Designing a nanobody against a clostridial YlbF family regulator

A tyrosine projects from a helix of the target, a YlbF family regulator from Clostridia, offering a binder both a ring to lean on and a hydroxyl to hydrogen-bond with. Around it, leucines, methionines and phenylalanines mingle with charged and polar side chains.

The target sequence is: MDILKMAKQLGEAIADSTEMQELKKAEAMLMLDREAKELYQKYMKAKFKKQKAELLNKNVTSDFREIENRALKNPLLKRLISCQESFNRLIKNVNAVMAFAIEETPLDGGCFKKCHGNCGKCTEGVVNSCDGYTDDKTI

The starting nanobody (VHH) is: QVQLQESGGGLVQPGGSLRLSCAASGSTFGIYMMGWYRQAPGKQRELVAAIDLFSFTFYADSVKGRFTISRDNAKNTVYLQMNSLKPEDTAVYYCTAELFGMDGPYWGQGTQVTVSS

Co-folded model of the target and the binder:
Amino acid sequence: MDILKMAKQLGEAIADSTEMQELKKAEAMLMLDREAKELYQKYMKAKFKKQKAELLNKNVTSDFREIENRALKNPLLKRLISCQESFNRLIKNVNAVMAFAIEETPLDGGCFKKCHGNCGKCTEGVVNSCDGYTDDKTI
Amino acid sequence: QVQLQESGGGLVQPGGSLRLSCAASGSTFGIYMMGWYRQAPGKQRELVAAIDLFSFTFYADSVKGRFTISRDNAKNTVYLQMNSLKPEDTAVYYCTAELFGMDGPYWGQGTQVTVSS
């Protein structure tokens, strides 16, 4: 079994995912909307200006806050944030699944570790199916 | 969640050039705004350059025309080409990765750049 071939297949599945497609649509919609794209750039310039002023102990944060509020209320930028979060959640879940598979350790005496049942002892052949999930996705 | 590793720092004479690299891992590189900050001894950390997900670039006034930021999404890497280096460019340079609306960036460990004759 070629691990690198499987990794390529996983990457292709991620590229075809709903999360990736929605993120690409959000980026495309933003690129086609001059006002939203200019607002994003204005926000980034204001952010860097705020950082520079903080280095000089000057207060310009009120200007940045107004621009930030406008940017975060823009429907296309809000969509971009939501799509970014969805895609990051997908990647986080993929990494968690891989980490669990790599680090899975059988329990002593031929016993497998049971899912979340706080099982200190177990019988052979039981796998984690107690609630239909193999991993906790809570941040 | 994003891990950043800088390289390419070192000692160079005034007027010389260096190219810094920052490799990102652990997430999709193309959706981040990538940046470089620097901190000289006894000074606060300052933005040097940034490149957003649309490949628009932002530069500090002190480096405009001398430094160029670029990204290679296929290699998950951002670069800082530093030309016409001056002693005042001496600092630790940090790579950053930030999402729009995120409460602060992820930071690399830094790489030392020293400009001295």
């Amino acid at each position: 079994m070629d691990i690198l071939k499987m990794a390529k297949q996983l990457g292709e599945a991620i590229a075809d995912s709903t999360e990736m497609q929605e993120l690409k649509k959000a980026e495309a919609m933003l690129m086609l909307d001059r006002e939203a794209k200019e607002l994003y750039q204005k926000y980034m310039k204001a952010k860097f200006k705020k950082q520079k002023a903080e280095l000089l102990n000057k207060n310009v944060t009120s200007d940045f806050r107004e621009i930030e509020n406008r940017a975060l209320k823009n429907p296309l930028l809000k969509r971009l944030i939501s799509c970014q979060e969805s895609f990051n959640r997908l990647i986080k879940n993929v990494n968690a699944v891989m980490a669990f598979a790599i680090e899975e350790t059988p329990l002593d005496g031929g016993c497998f570790k049971k899912c979340h049942g706080n099982c200190g002892k177990c019988t052979e052949g039981v796998v984690n199916s107690c609630d239909g999930y193999t991993d906790d996705k809570t941040i | 969640q994003v891990q950043l590793q800088e390289s390419g720092g070192g000692l160079v004479q005034p007027g010389g050039s260096l190219r810094l690299s920052c490799a990102a891992s652990g997430s999709t590189f193309g959706i981040y705004m990538m940046g470089w900050y620097r901190q000289a001894p006894g000074k606060q950390r300052e933005l040097v350059a940034a490149i957003d997900l649309f490949s628009f670039t932002f530069y500090a006034d002190s480096v405009k025309g001398r430094f160029t930021i670029s990204r290679d999404n296929a290699k998950n890497t951002v670069y800082l080409q530093m030309n016409s280096l001056k002693p005042e460019d001496t600092a630790v340079y940090y790579c950053t990765a930030e999402l729009f609306g995120m409460d602060g960036p992820y930071w690399g460990q830094g790489t030392q750049v020293t400009v001295s004759s």

The structures and outcomes here are all computed, and no binding has been measured. Residues are numbered sequentially along each chain, not by an antibody scheme.

That tyrosine is Y40. In the starting model, binder residues D52, L53 and F54 of CDR2 and F100 of CDR3 gather around it. Binder M33, L47, A50 and F58 cover target F48, while T28 and I31 of CDR1 reach target F87 and L23, respectively. Each variant is made from, and compared with, the best design so far, which we call the reference.

Variant 1. Substituting F to I at position 54 and F to R at position 100 is likely, relative to the starting design, detrimental to binding. In the reference, F54 lies against target L30, M31 and Y40, and F100 sits among target Y40, Y43, A71, L72, L77 and I81. The variant cannot be placed reliably. Putting a charge into such hydrophobic surroundings is a plausible cause, but the effects of losing the two rings cannot be separated.

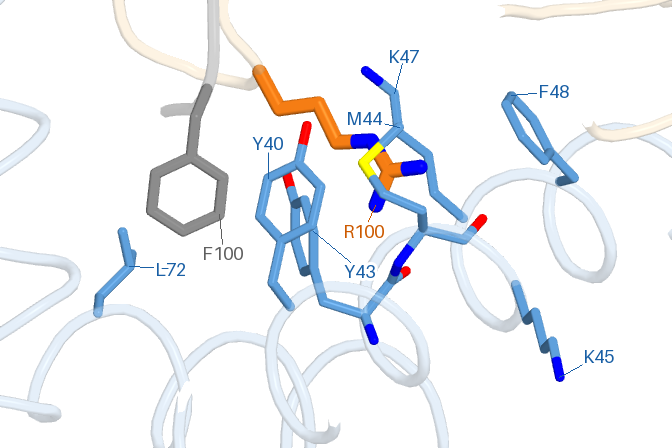
F to R at position 100, with the variant laid onto the earlier pose near target Y40, Y43 and L72, showing the old side chain in gray, the new one in orange and target residues in blue. Each close-up shows one of several predicted models, with close polar atoms joined by dashes; some don't hold up in repeat predictions, and the text doesn't count them.

Variant 2. Applied to the reference, G to L at position 30 with L to N at position 53 is predicted to favor binding. Binder L53 rested against target E27, Y40 and L80, whereas N53 hydrogen-bonds to E27, and an amide is a more natural partner for a carboxylate. Binder L30 only grazes target M20, where the glycine had no consistent contact. Binder D52 gains a hydrogen bond to target Y40, I31 meets target F87 and F54 meets target E27, although D61 loses its salt bridge to target K52. The polar pairing may explain the gain, but neither substitution is isolated. Both are carried forward.

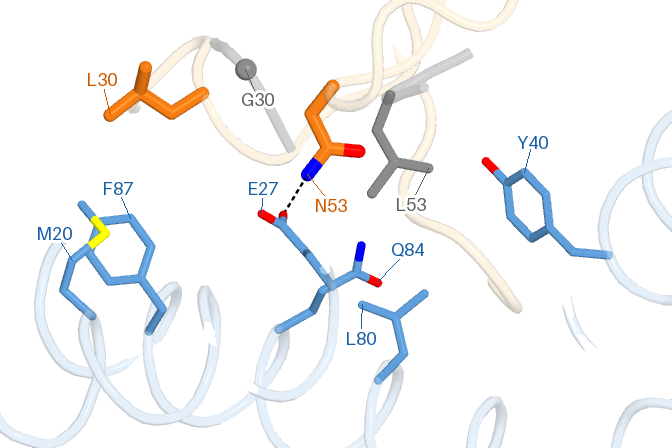
L to N at position 53 and G to L at position 30, with target M20, E27, Y40 and F87.

Variant 3. With T to R at position 28, the modelled association seems to deteriorate sharply. In the reference, this CDR1 threonine touches target I91; with arginine, no dependable pose emerges. A long, charged side chain may be hard to accommodate where a short one meets a hydrophobic surface. T28 stays.

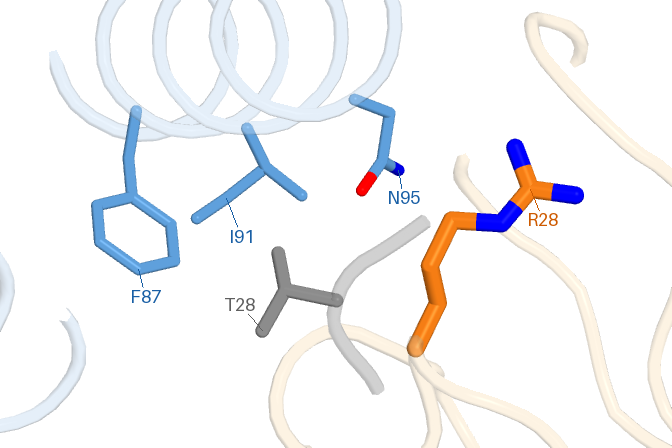
T to R at position 28, with target F87, I91 and N95.

Variant 4. Substituting I to R at position 31 and Y to P at position 32 is expected to be detrimental to binding. R31 trades the isoleucine's contact with target F87 for a salt bridge to target E27, and P32 gives up the tyrosine's light touch on target N88. The binder shifts, and the backbone of its M102 loses a hydrogen bond to target K47. Proline may distort CDR1, or the lost packing may matter more. Either way, a new salt bridge does not guarantee a better interface, and the pair is dropped.

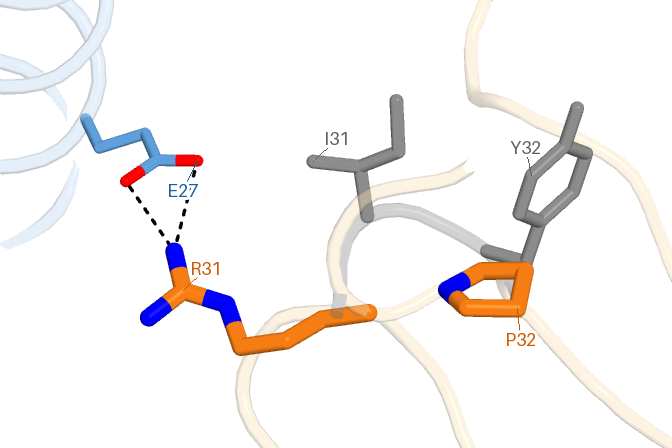
I to R at position 31 and Y to P at position 32, with the old binder laid onto the new pose beside target E27.

Variant 5. Applied to the reference, F to Y at position 54 is predicted to disfavor binding strongly. F54 is surrounded by target E27, L30, M31, Y40 and L80, and the tyrosine variant has no well-defined placement. The only difference is a hydroxyl, which suggests that this largely nonpolar recess either lacks room for it or cannot repay the cost of stripping away its water. F54 is retained.

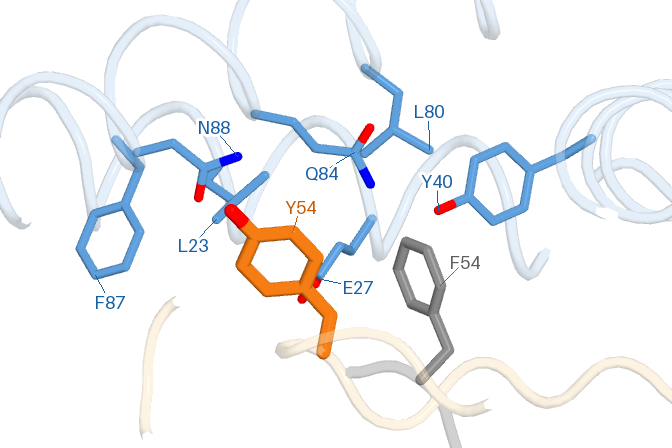
F to Y at position 54, with target L23, E27, Y40, L80 and Q84.

Variant 6. With D to L at position 52 and N to D at position 53, the computed association seems to hold. L52 still leans on target Y40 but cannot hydrogen-bond to it, and D53 lets go of target E27, as one would expect of like charges. The pose moves: binder L30, F56 and F58 pick up target I91, L30 and Q41, respectively, while binder T28, I31 and M33 release target I91, F87 and M44. The new packing may offset the lost hydrogen bonds, but with no net gain the reference stands.

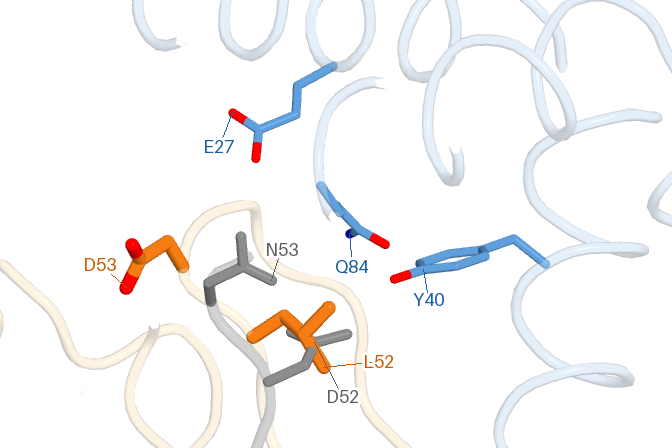
D to L at position 52 and N to D at position 53, with target E27, Y40 and Q84.

Variant 7. Substituting S to L at position 27 and D to Y at position 52 is, by prediction, detrimental to binding relative to the reference. S27 has no regular partner on the target, whereas D52 both touches and hydrogen-bonds to target Y40. The variant's position is too uncertain to read contacts from. Since leucine was tolerated at 52 in the previous pair, I suspect the bulk of tyrosine more than the missing carboxylate, though L27 could also contribute. Neither is kept.

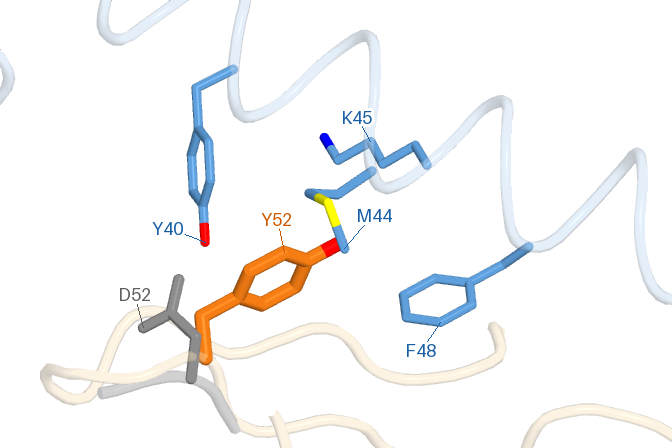
D to Y at position 52, with the variant laid onto the earlier pose near target Y40, M44, K45 and F48.

Variant 8. Applied to the reference, G to P at position 104 is binding-neutral in the model. Neither residue makes a lasting contact with the target. Proline restricts the backbone far more than glycine does, so in this pose CDR3 apparently accepts some stiffening without profiting from it. The reference keeps its glycine.

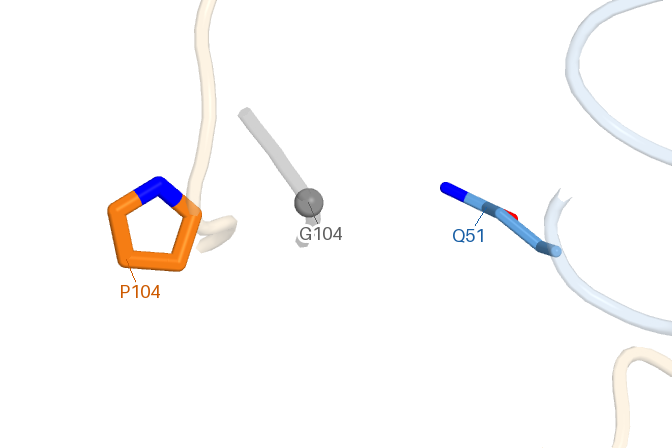
G to P at position 104, with target Q51.

Variant 9. With Y to K at position 32 and E to Y at position 98, the predicted association seems to improve greatly. The local contacts do little to explain it. K32 has no stable partner where Y32 brushed target N88, and Y98 exchanges the glutamate's salt bridge to target K47 for a glancing contact with target Q51. The binder as a whole resettles, however: its L30 reaches target I91 and its F58 spreads onto target Y40 and Q41, while T28, I31 and D52 stop packing against target I91, F87 and Y40, respectively. The benefit may come from this new seating, and cannot be assigned to either substitution alone. This variant becomes the reference.

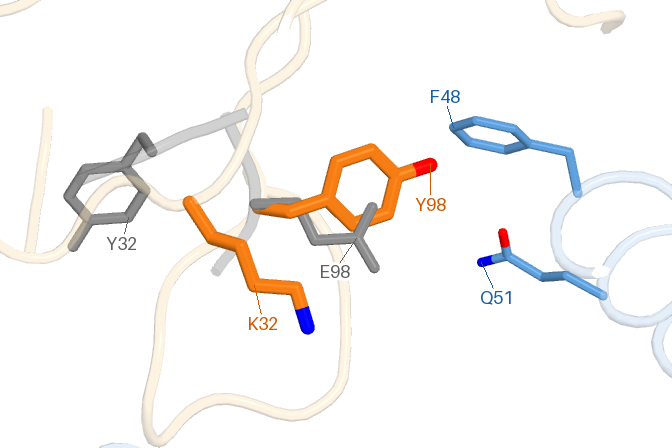
E to Y at position 98 and Y to K at position 32, with the old binder laid onto the new pose near target F48 and Q51.

Variant 10. Substituting D to Q at position 103 is expected to be highly detrimental to binding. In the new reference, D103 of CDR3 forms a salt bridge with target K92. Glutamine is polar but uncharged, and finds no consistent partner. Farther away, binder F58 loses target Y40 and binder D61 loses a salt bridge to target K45. The simplest reading is that the negative charge helps anchor CDR3, and D103 remains.

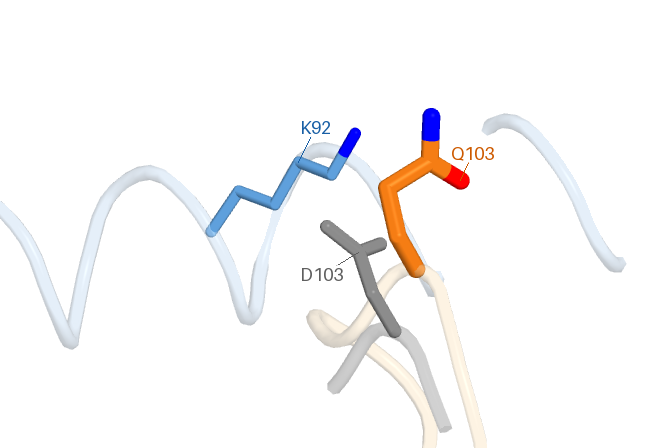
D to Q at position 103, with target K92.

Variant 11. Applied to the reference, F to Y at position 54 with D to G at position 103 is computed to disfavor binding strongly. Y54 hydrogen-bonds to target E27 and Q84 and lies against E27, Y40 and L80, but leaves target L30 and M31, which the phenylalanine covered. G103 forfeits the salt bridge to target K92, and binder F100 loses target L23. Both positions have already fared badly when changed singly, so both may contribute here despite the new hydrogen bonds. The reference is unchanged.

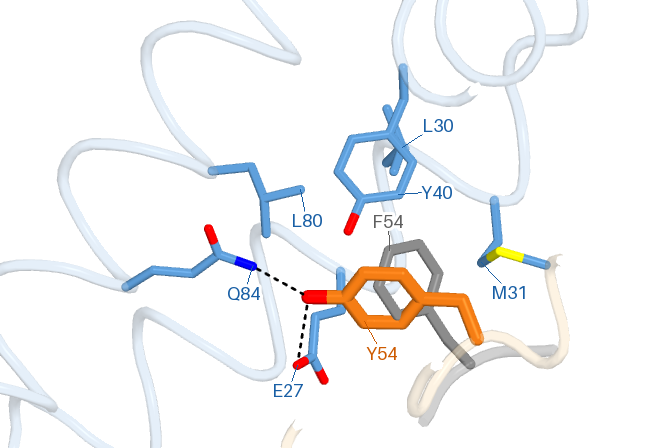
F to Y at position 54, with target E27, L30, M31, Y40, L80 and Q84.

Variant 12. With Y to Q at position 98 and G to N at position 101, the modelled association seems to deteriorate severely. In the reference, Y98 just reaches target Q51, and the backbone of G101 hydrogen-bonds to target N88. The variant settles into no convincing pose. A side chain at 101 could obstruct that close backbone approach, although removing the ring at 98 may matter too. Both substitutions are discarded.

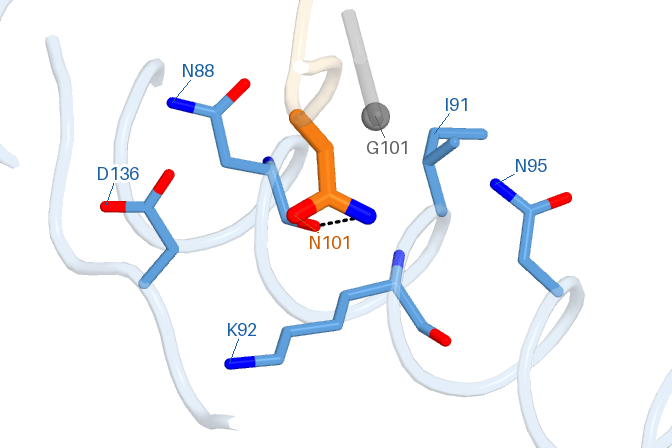
G to N at position 101, with target N88, I91, K92 and N95.

Variant 13. Substituting G to P at position 104, now in the current reference, is predicted to be detrimental to binding. Position 104 stays clear of the target before and after, and the contact that disappears is a remote one, between binder F58 and target Y40. The effect is presumably indirect, and the substitution is not adopted. It was neutral in variant 8, so tolerance in one design need not carry over to the next.

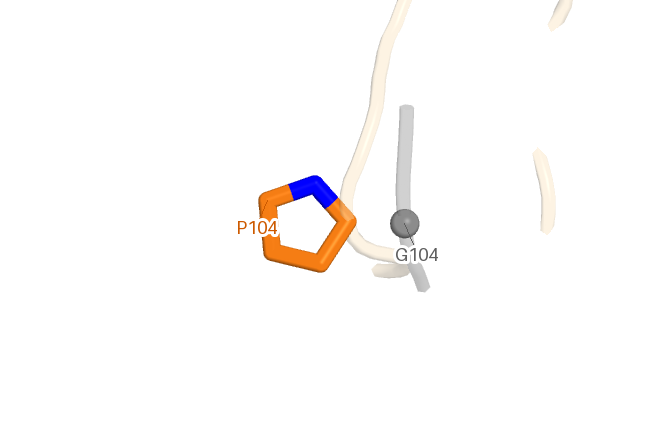
G to P at position 104, with no target residue close enough to be drawn.

Variant 14. Applied to the reference, F to L at position 54 with G to P at position 104 is predicted to be binding-neutral. L54 keeps target E27, M31 and Y40 but no longer reaches target L30. Because the proline alone was unfavorable, leucine appears at least acceptable and may even compensate. Binder F58 loses target Y40 and binder D61 loses target K45, just as in variant 10, which points to the K92 salt bridge as the important loss there. The reference stays as it is.

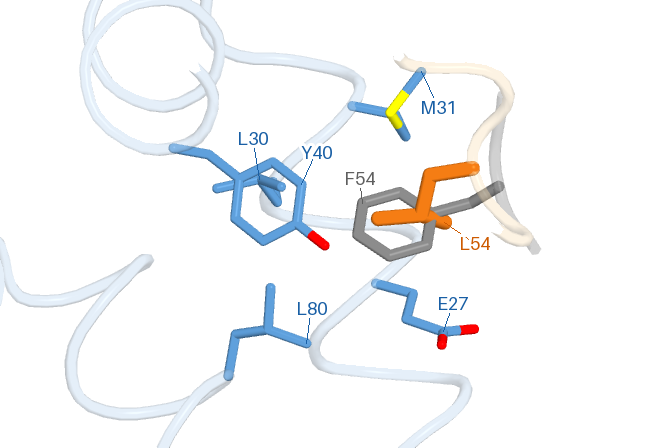
F to L at position 54, with target E27, L30, M31, Y40 and L80.

Variant 15. With L to I at position 30, the computed association seems to improve. The binder's leucine rested on target I91, and isoleucine contacts both I91 and F87. The two side chains have the same size and similar hydrophobicity, so shape is the probable reason, with a branch nearer the backbone fitting this patch better. Elsewhere, binder Q44 gains target K52 and binder F100 loses target Q84. I30 is carried forward in the new reference.

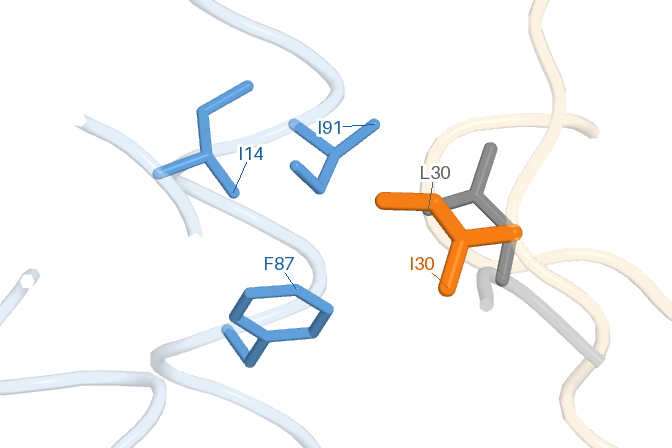
L to I at position 30, with target I14, F87 and I91.

Variant 16. Substituting G to S at position 104 is expected, relative to the reference, to be neutral for binding. Serine engages the target no more than glycine does. Binder Q44 and Y98 lose their packing against target K52 and Q51 at no evident cost, suggesting that those particular contacts contribute little. The serine is not kept.

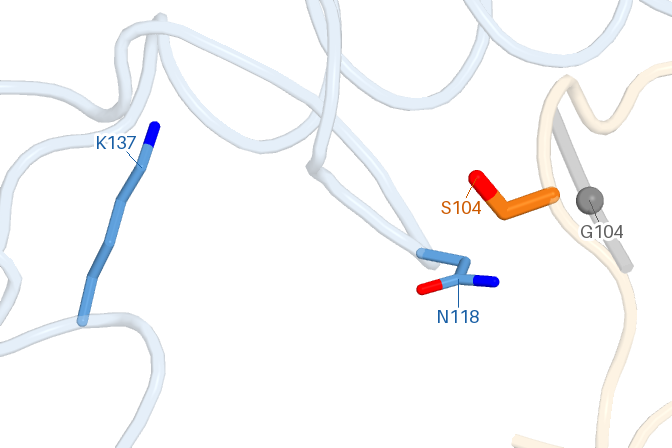
G to S at position 104, with target N118 and K137.

Variant 17. Applied to the reference, G to A at position 101 is predicted to disfavor binding strongly. G101 hydrogen-bonds through its backbone to target N88, and adding just a methyl group leaves the binder without a trustworthy pose. Alanine has the same backbone groups, so the likely trouble is lack of space, or a loop conformation that only glycine adopts easily. Either would also fit the result with asparagine in variant 12. G101 stays.

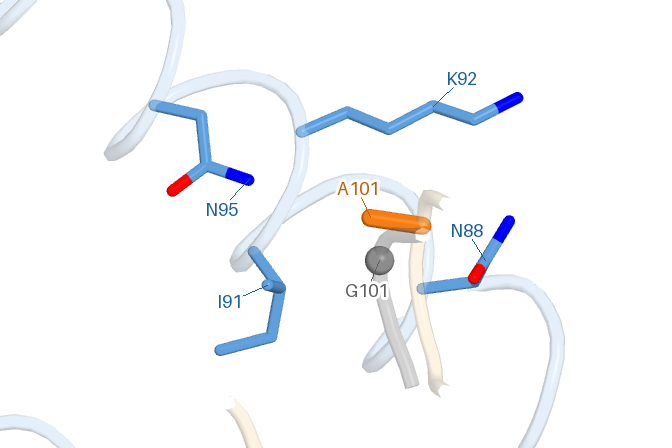
G to A at position 101, with target N88, I91, K92 and N95.

The best design overall is variant 15, which has a confidently modelled interface and is predicted to bind far better than the start. It carries G to I at position 30, Y to K at position 32, L to N at position 53 and E to Y at position 98.

Its sequence is: QVQLQESGGGLVQPGGSLRLSCAASGSTFIIKMMGWYRQAPGKQRELVAAIDNFSFTFYADSVKGRFTISRDNAKNTVYLQMNSLKPEDTAVYYCTAYLFGMDGPYWGQGTQVTVSS

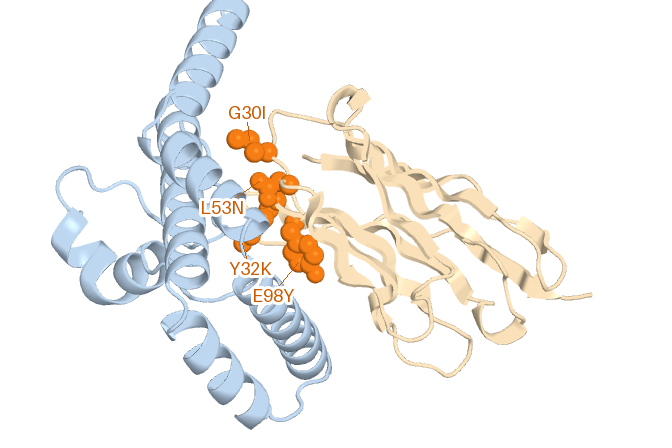
The whole final complex, with the target in pale blue, the binder in pale orange and the side chains that differ from the start as orange spheres.

The predictions favor a binder that surrounds target Y40 with a hydrophobic CDR2. Binder F54, F56 and F58 all touch that tyrosine and together cover target L30, M31, M44 and F48, with binder M33 and L47 also lying on F48. Position 54 suits phenylalanine and apparently leucine. Beside it, short polar residues, D52 and N53, hydrogen-bond to target Y40 and E27, although one repacked variant does about as well without those bonds.

On the helix bearing target F87, N88, I91 and K92, the models favor isoleucine at binder position 30, glycine at 101 and a negative charge at 103, with F100 lying against target F87 and N88. Binder K32 and Y98 are favored as a pair, and Y98 hydrogen-bonds to target Q51 in the final model.

The predictions argue most clearly against tyrosine at 54, a side chain at 101, removing the charge at 103 and, at least in the earlier pose, arginine at 28. Neither proline nor serine alone improves on glycine at 104. New salt bridges and hydrogen bonds deserve caution when they come at the expense of existing hydrophobic packing.